A leucine on one of the target's helices lay at the heart of the binding site, with hydrophobic side chains of the binder gathered around it. The target was a Bet v I/Major latex protein domain-containing protein from asterids, possibly a single domain of it, and the binder was a miniprotein of 66 residues. All structures and binding outcomes described here were computed, and none was measured.

Target sequence: MVGRVWEEIEVKVPATEAWKLYGSLQLAKIVGEGLPNLFSRVEVVEGDGSAGTIVRVVFAPGDDEIGNREGGAIVVEEKFTVVDDERRVKEAEVVEGGYLDLGFTLYRVRLEVIEKEGKKEECMTRSTIEYELKEEAAANAASVSIEHLRAIMKLAADYLTKNYNTNN

Starting binder: MTIEEKKAALYEQVIKEANEEFKKKIKEYKEKGKDIEELPQSFSFFFLVMKYLKKYQKEFEELEKQ

Modelled complex:
Amino acid sequence: MVGRVWEEIEVKVPATEAWKLYGSLQLAKIVGEGLPNLFSRVEVVEGDGSAGTIVRVVFAPGDDEIGNREGGAIVVEEKFTVVDDERRVKEAEVVEGGYLDLGFTLYRVRLEVIEKEGKKEECMTRSTIEYELKEEAAANAASVSIEHLRAIMKLAADYLTKNYNTNN
Amino acid sequence: MTIEEKKAALYEQVIKEANEEFKKKIKEYKEKGKDIEELPQSFSFFFLVMKYLKKYQKEFEELEKQ
């Protein structure tokens, strides 16, 4: 089974400014610090933010604690498979943990910064989840949600507009 | 039933139970006057799915032995 979910927002900064955040490890840093209800921490395991970089995401515990898992936390490792400065596209795939236990054979996040025609002081940011599931696990498509990426996009947009407006 | 069909039935049960608890959590939030967007985890359903996957871990392991 194959599926895709996505969301896109307008950000009142130039695409070049947004890409400085999205195209670097600075995004991982502000996410790990700025969303404590979603993520306990975000760590760089390997790499400098280019393709091949591995990031470990430790999710914050739920209300009722996912308590029968050892350590009490869900951990996912993602590998940056694409970081393309010209197209302003970053892709990361889950290579270890959480989603793979649910029968996903692919779980890919694509982050895009898109220029708006005729509006050089604005851009769009788009986040996409592409996934594949084993046939026997097809019901688990219901667990795919854009909500955490929506939170990341909002955090990023607030960060960008604050920094850009301060320097203008 | 084939092993694959039995696994599919287990995954469906996991999703069913996770969804039942998720609906209960949403109802509790609304009764407390909280906005559903205030759920502290955007992955609340995902975490519930992982919880119920663990509940049925032994059943999945028994199927893998066949």
């Amino acid at each position: 089974m194959v599926g895709r979910v996505w969301e896109e927002i307008e950000v009142k900064v130039p695409a070049t400014e947004a890409w400085k955040l999205y195209g670097s490890l600075q995004l991982a840093k502000i996410v790990g610090e700025g969303l404590p209800n979603l993520f306990s921490r975000v760590e760089v395991v390997e790499g400098d933010g280019s393709a091949g970089t591995i990031v470990r995401v430790v999710f914050a515990p739920g209300d009722d604690e996912i308590g029968n898992r050892e350590g009490g936390a869900i951990v996912v490792e993602e590998k940056f498979t694409v970081v393309d400065d010209e197209r302003r596209v970053k892709e990361a795939e889950v290579v270890e943990g959480g989603y793979l236990d649910l029968g996903f054979t692919l779980y890919r996040v694509r982050l895009e910064v898109i220029e708006k025609e005729g509006k050089k002081e604005e851009c769009m940011t788009r986040s996409t989840i592409e996934y594949e599931l084993k046939e026997e696990a097809a019901a688990n498509a219901a667990s795919v949600s854009i909500e955490h990426l929506r939170a990341i996009m909002k955090l990023a947009a607030d960060y960008l507009t604050k920094n850009y407006n301060t320097n203008n | 039933m084939t092993i694959e069909e039995k696994k599919a039935a287990l995954y469906e049960q996991v999703i069913k139970e996770a969804n039942e608890e998720f609906k209960k959590k949403i109802k509790e939030y609304k009764e407390k006057g909280k906005d559903i967007e205030e759920l502290p985890q955007s992955f609340s359903f995902f975490f519930l799915v992982m919880k119920y996957l663990k509940k049925y871990q032994k059943e999945f392991e028994e199927l893998e032995k066949q």

That leucine was L102. In the starting model, the binder's second helix lay across it and the target's F59, I74, G98 and Y99, while the first helix met the target between E136 and N140. Each round changed the template, meaning the best design up to that point.

## Round 1: position 42

The first change was S to Q at position 42, in a binder loop. The serine had rested against the target's E147 and hydrogen-bonded to the backbone of H148. The variant was predicted to bind worse and was set aside. It could not be placed reliably on the target, so its contacts were unknown, but glutamine may have been too long to take over the serine's role.

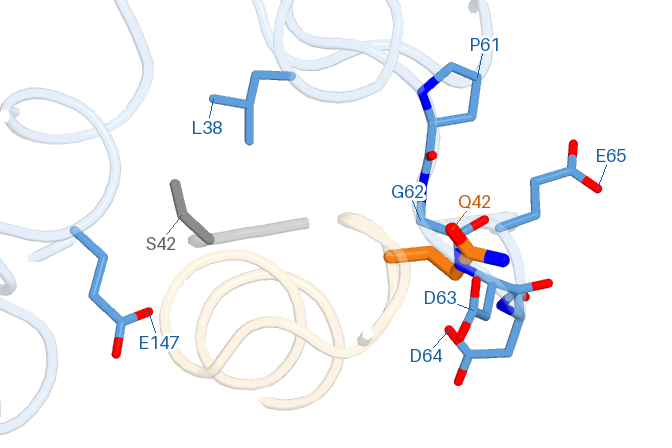
S to Q at position 42, overlaid on the earlier pose near target P61 and E147, with the old side chain gray, the new one orange and target residues blue. Throughout, dashed lines are the polar contacts of just the one model drawn; the text follows the consensus of the predictions, so the two can differ.

## Round 2: positions 8 and 51

This round paired A to N at position 8 with K to L at position 51. The alanine had touched the target's E136, whereas the lysine had no consistent partner. Predicted binding was worse, and the starting design remained the template. With no dependable model of the complex, the loss could not be traced to either change.

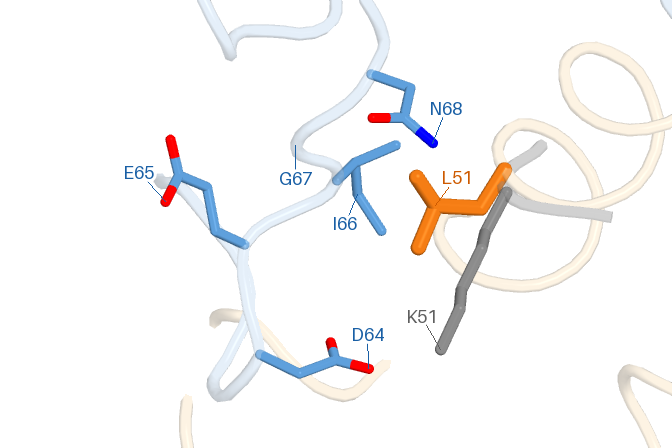
K to L at position 51, overlaid on the earlier pose near target D64, E65 and I66.

## Round 3: position 53

In the second helix, L to Y at position 53 replaced a leucine that lay against the target's D101 and L102. This design was predicted to bind better and became the template.

The tyrosine kept both partners, and its broad ring and polar tip plausibly suited a spot where an acidic residue adjoined a hydrophobic one. Elsewhere, binder K25 gained a salt bridge to target D63 and binder V49 reached target S143, while the binder loop gave up contacts with target F59, E147 and the H148 backbone.

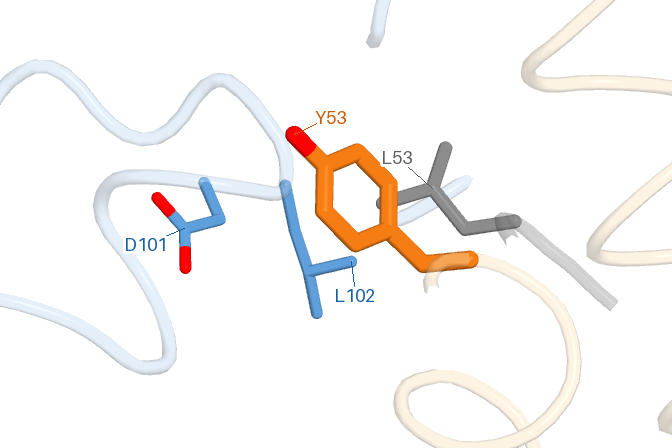
L to Y at position 53, beside target D101 and L102.

## Round 4: positions 15, 42 and 46

Three changes came together: I to N at position 15, S to A at position 42 and F to P at position 46. On the target, the isoleucine had touched A139 and N140, the serine had grazed N37 and P61, and the phenylalanine had nestled among F59, I74, Y99 and L102. The combination was predicted to bind worse and was dropped.

The binder shifted. Its N15 hydrogen-bonded to target N140 and its A42 met target G62, but the proline reached only target S143. Losing the aromatic ring and putting proline in a helix were likely costs, although that change was not tested alone.

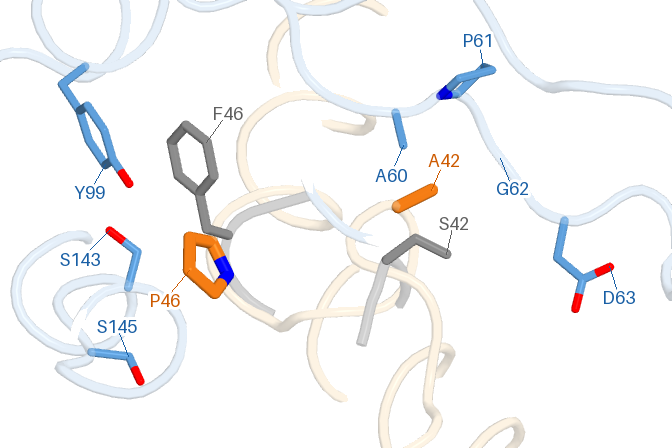
F to P at position 46 and S to A at position 42, with target G62, Y99 and S143.

## Round 5: positions 41 and 45

Q to S at position 41 accompanied F to M at position 45. The glutamine had only brushed the target's N37, L38, H148 and A151, and the phenylalanine had covered its A142 and S143. Predicted binding stayed about the same, so the template was retained. The serine remained peripheral and the methionine still touched target A142, suggesting that neither original side chain was essential.

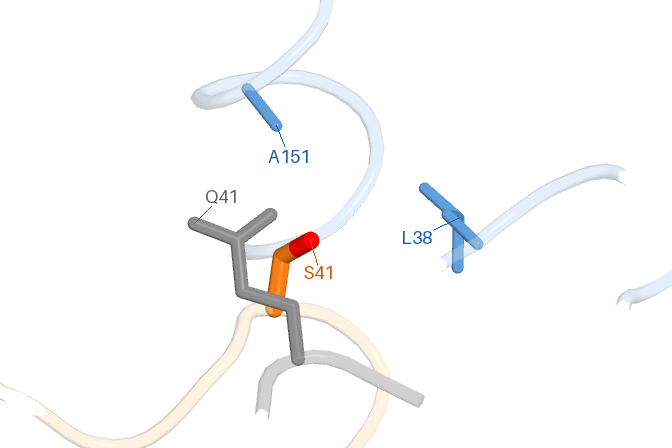
Q to S at position 41, near target L38 and A151.

## Round 6: position 47

F to M at position 47 removed a ring that, in the current template, touched the target's G62 and I74. With methionine, the design was predicted to bind better, and the change was carried forward. The new side chain kept target I74 and met F59 in place of G62. A slimmer, nonaromatic group probably settled more easily against this hydrophobic pair.

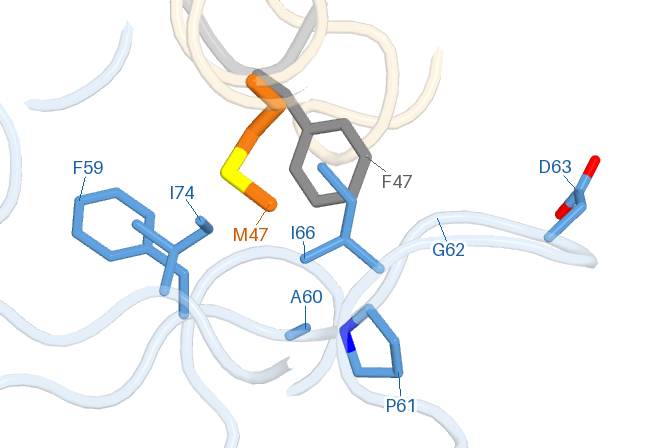
F to M at position 47, with target F59, G62 and I74.

## Round 7: position 50

Next came M to I at position 50, where the methionine had spanned the target's I74, G98 and L102. The isoleucine variant was predicted to bind worse, so methionine stayed. Its partners were unchanged, leaving the loss unexplained by contacts alone. Isoleucine branches close to the backbone and may have fitted the same surface less comfortably.

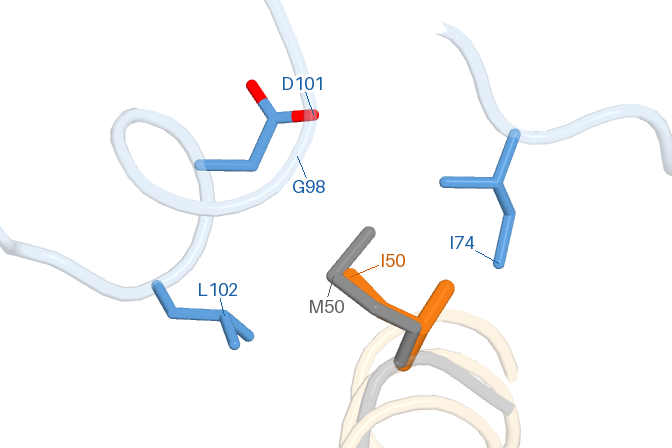
M to I at position 50, among target I74, G98 and L102.

## Round 8: positions 4, 49 and 57

This round combined E to K at position 4, V to A at position 49 and Q to K at position 57. The glutamate had skimmed the target's E136, the valine had touched its L102 and S143, and the glutamine had made no lasting contact. The result was predicted to bind better, and all three changes entered the template.

Binder K4 formed a salt bridge with target E135 and also lay against E136. The alanine retained only target L102, binder K57 stayed free, and binder K7 and F45 lost target E136 and S143, respectively. Reversing a negative charge beside two glutamates offered the simplest explanation, but the changes were not separated.

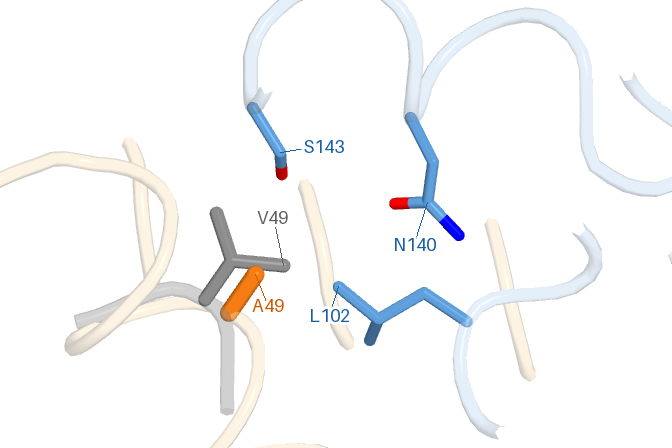
V to A at position 49, with target L102, N140 and S143.

## Round 9: positions 46 and 53

F to V at position 46 was made with Y to H at position 53. The phenylalanine had contacted the target's F59, I74, G98, Y99, L102 and S143, and the tyrosine its D101 and L102. Binding was predicted to be worse, and neither change was kept.

The histidine preserved the tyrosine's partners and added a hydrogen bond to the backbone of target D101. Valine, however, reached only target Y99 and S143. An underfilled hydrophobic pocket was a likely cause, though the histidine could have contributed.

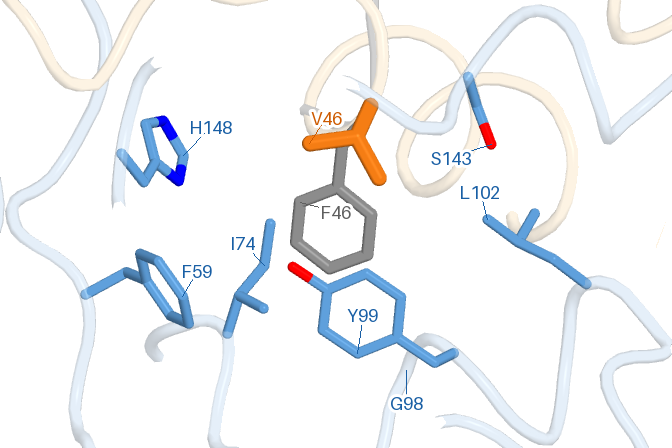
F to V at position 46, with target F59, I74, Y99 and S143.

## Round 10: positions 4, 46 and 54

The changes were K to R at position 4, F to W at position 46 and K to N at position 54. Binder K4 had paired with target E135, binder F46 had occupied the pocket, and binder K54 had hydrogen-bonded to the target backbone at G72 and A73. This variant was predicted to bind worse, leaving the template in place.

Arginine formed salt bridges with target E135 and E136. Tryptophan lost target L102 but reached V76 and hydrogen-bonded to Y99, while the short asparagine merely grazed target I74. The lost backbone bonds, or strain from the larger ring, may have outweighed the new interactions.

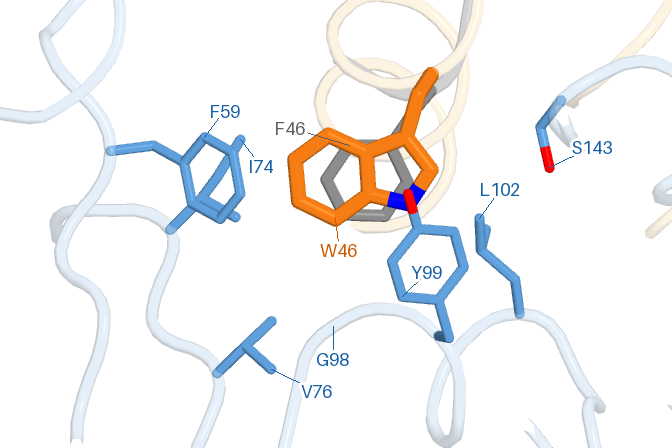
F to W at position 46, with target F59, V76, Y99 and L102.

## Round 11: position 50

M to H at position 50 put a polar ring where methionine had touched the target's I74, G98 and L102. The prediction was for worse binding, and the change was discarded. Histidine hydrogen-bonded to target D101 but lost L102, and binder Y11 lost its bond to the target's D101 backbone. Taken with round 7, this suggested that the site preferred a flexible, unbranched hydrophobic chain.

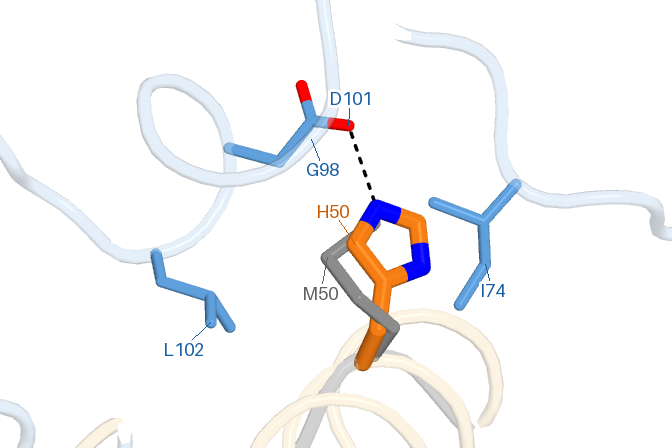
M to H at position 50, with target I74, D101 and L102.

## Round 12: position 54

K to R at position 54 exchanged the lysine that bonded to the target backbone at G72 and A73. The variant was predicted to bind about as well as the template, which kept its lysine. Arginine preserved those bonds and added contact with target G71 and I74. Either long, positive side chain apparently could supply the hydrogen bonds.

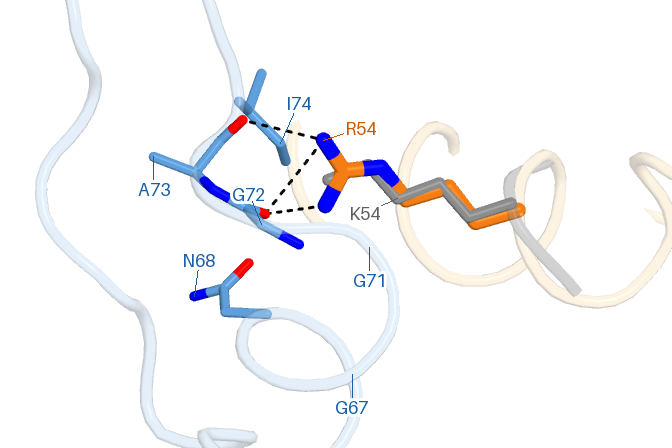
K to R at position 54, beside target G71, G72, A73 and I74.

## Round 13: positions 11, 46 and 54

Y to L at position 11 was combined with F to I at position 46 and K to M at position 54. The tyrosine had bonded to the target's D101 backbone and touched its L102, G103, E136 and A137. The phenylalanine had filled the pocket, and the lysine had held target G72 and A73. This design was predicted to bind far worse and was not kept.

No trustworthy placement emerged. Two aromatic rings and the hydrogen-bonding groups of tyrosine and lysine had gone at once, probably weakening both helices' grip.

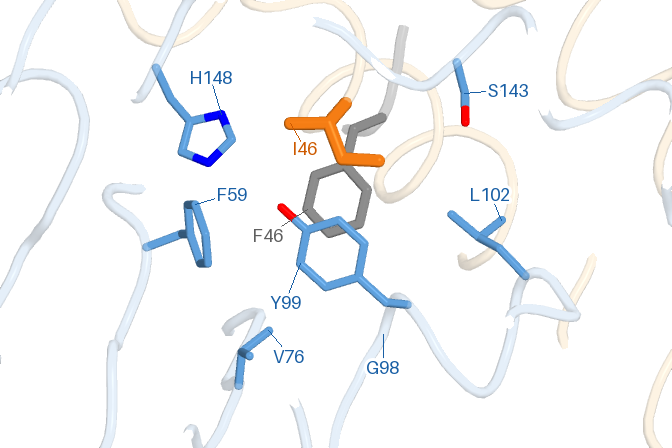
F to I at position 46, with target F59, Y99 and L102.

## Round 14: position 47

M to L at position 47 altered the side chain lying against the target's F59 and I74. Predicted binding was essentially unchanged, and methionine remained. Leucine touched the same pair, while binder K7 and M50 picked up target E136 and D101, respectively. As in round 6, a medium-sized aliphatic side chain seemed to suit this spot.

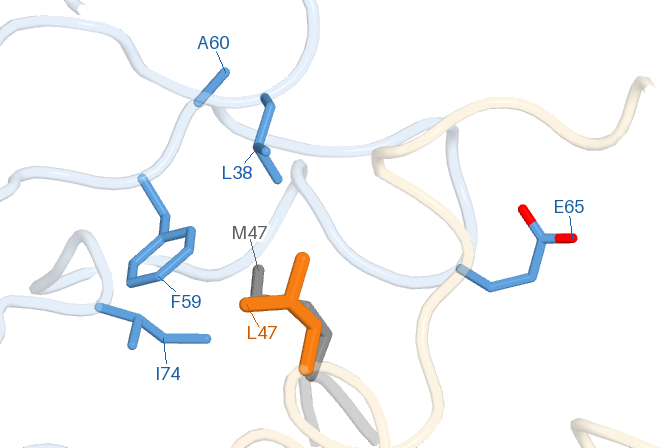
M to L at position 47, beside target F59 and I74.

## Round 15: positions 46 and 53

F to M at position 46 came with Y to K at position 53, replacing the ring in the pocket and the ring against target D101 and L102. The pair was predicted to bind far worse, so the template stood.

The binder moved, and its M46 touched only target Y99 and S143. The lysine bonded to the target's D101 backbone and touched L102, but binder Y11 lost its own bond there and binder M47 lost target F59. The two rings may together have held the helix in position.

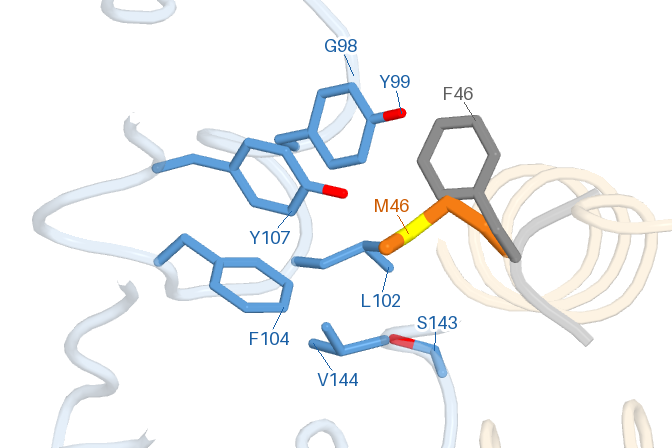
F to M at position 46, with target Y99, L102 and S143.

## Round 16: positions 11 and 45

Y to W at position 11 was paired with F to M at position 45. The tyrosine had bonded to the target's D101 backbone amid L102, G103, E136 and A137, and the phenylalanine had touched target A142. The variant was predicted to bind better, and both changes were adopted.

Tryptophan gave up the hydrogen bond and target G103 but reached N140. Methionine kept target A142, and binder K7 regained target E136. The larger ring was the likelier contributor, since the same methionine had appeared in the neutral round 5, although neither change was tested alone.

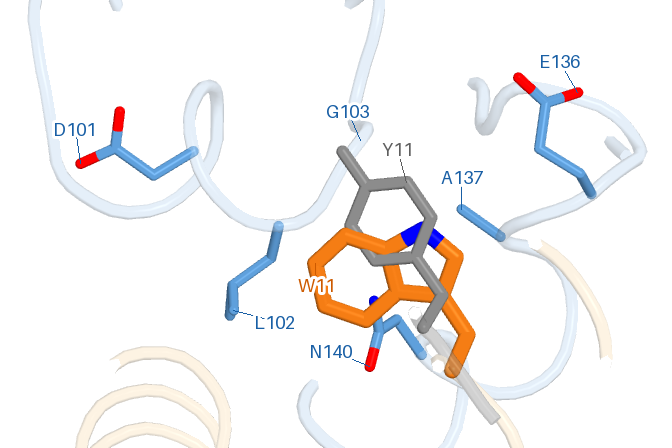
Y to W at position 11, among target L102, E136, A137 and N140.

## The resulting design

The design from round 16 was the best overall and was predicted to bind far better than the start, with a confidently modelled interface. It carried the new residues K4, W11, M45, M47, A49, Y53 and K57.

Final binder: MTIKEKKAALWEQVIKEANEEFKKKIKEYKEKGKDIEELPQSFSMFMLAMKYYKKYKKEFEELEKQ

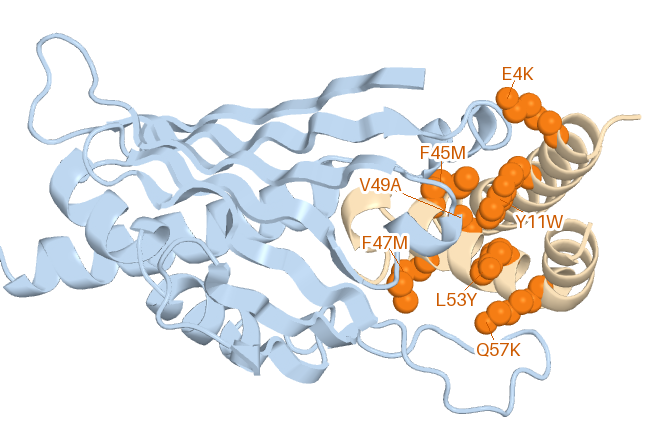
The final complex, with the target pale blue, the binder pale orange and side chains that differ from the start as orange spheres.

## What the predictions favored

The predictions favored a hydrophobic second helix laid over the target's F59, I74, G98, Y99 and L102. On the binder, this meant phenylalanine at position 46, methionine or leucine at 47, methionine at 50 and tyrosine at 53. Support for positions 47, 50 and 53 came from single changes, whereas every replacement of F46 fared worse in company with other changes.

Around that core, and less certainly, the favored binders had a large aromatic residue at position 11, a positive residue at 4 facing target E135 and E136, and lysine or arginine at 54 reaching the target backbone near G72. Binder positions 41, 45 and 49 appeared more tolerant.

The predictions argued against glutamine at binder position 42, isoleucine or histidine at 50, and giving up the phenylalanine at 46. New hydrogen bonds did not rescue the variants that lost hydrophobic contact at positions 46 or 50.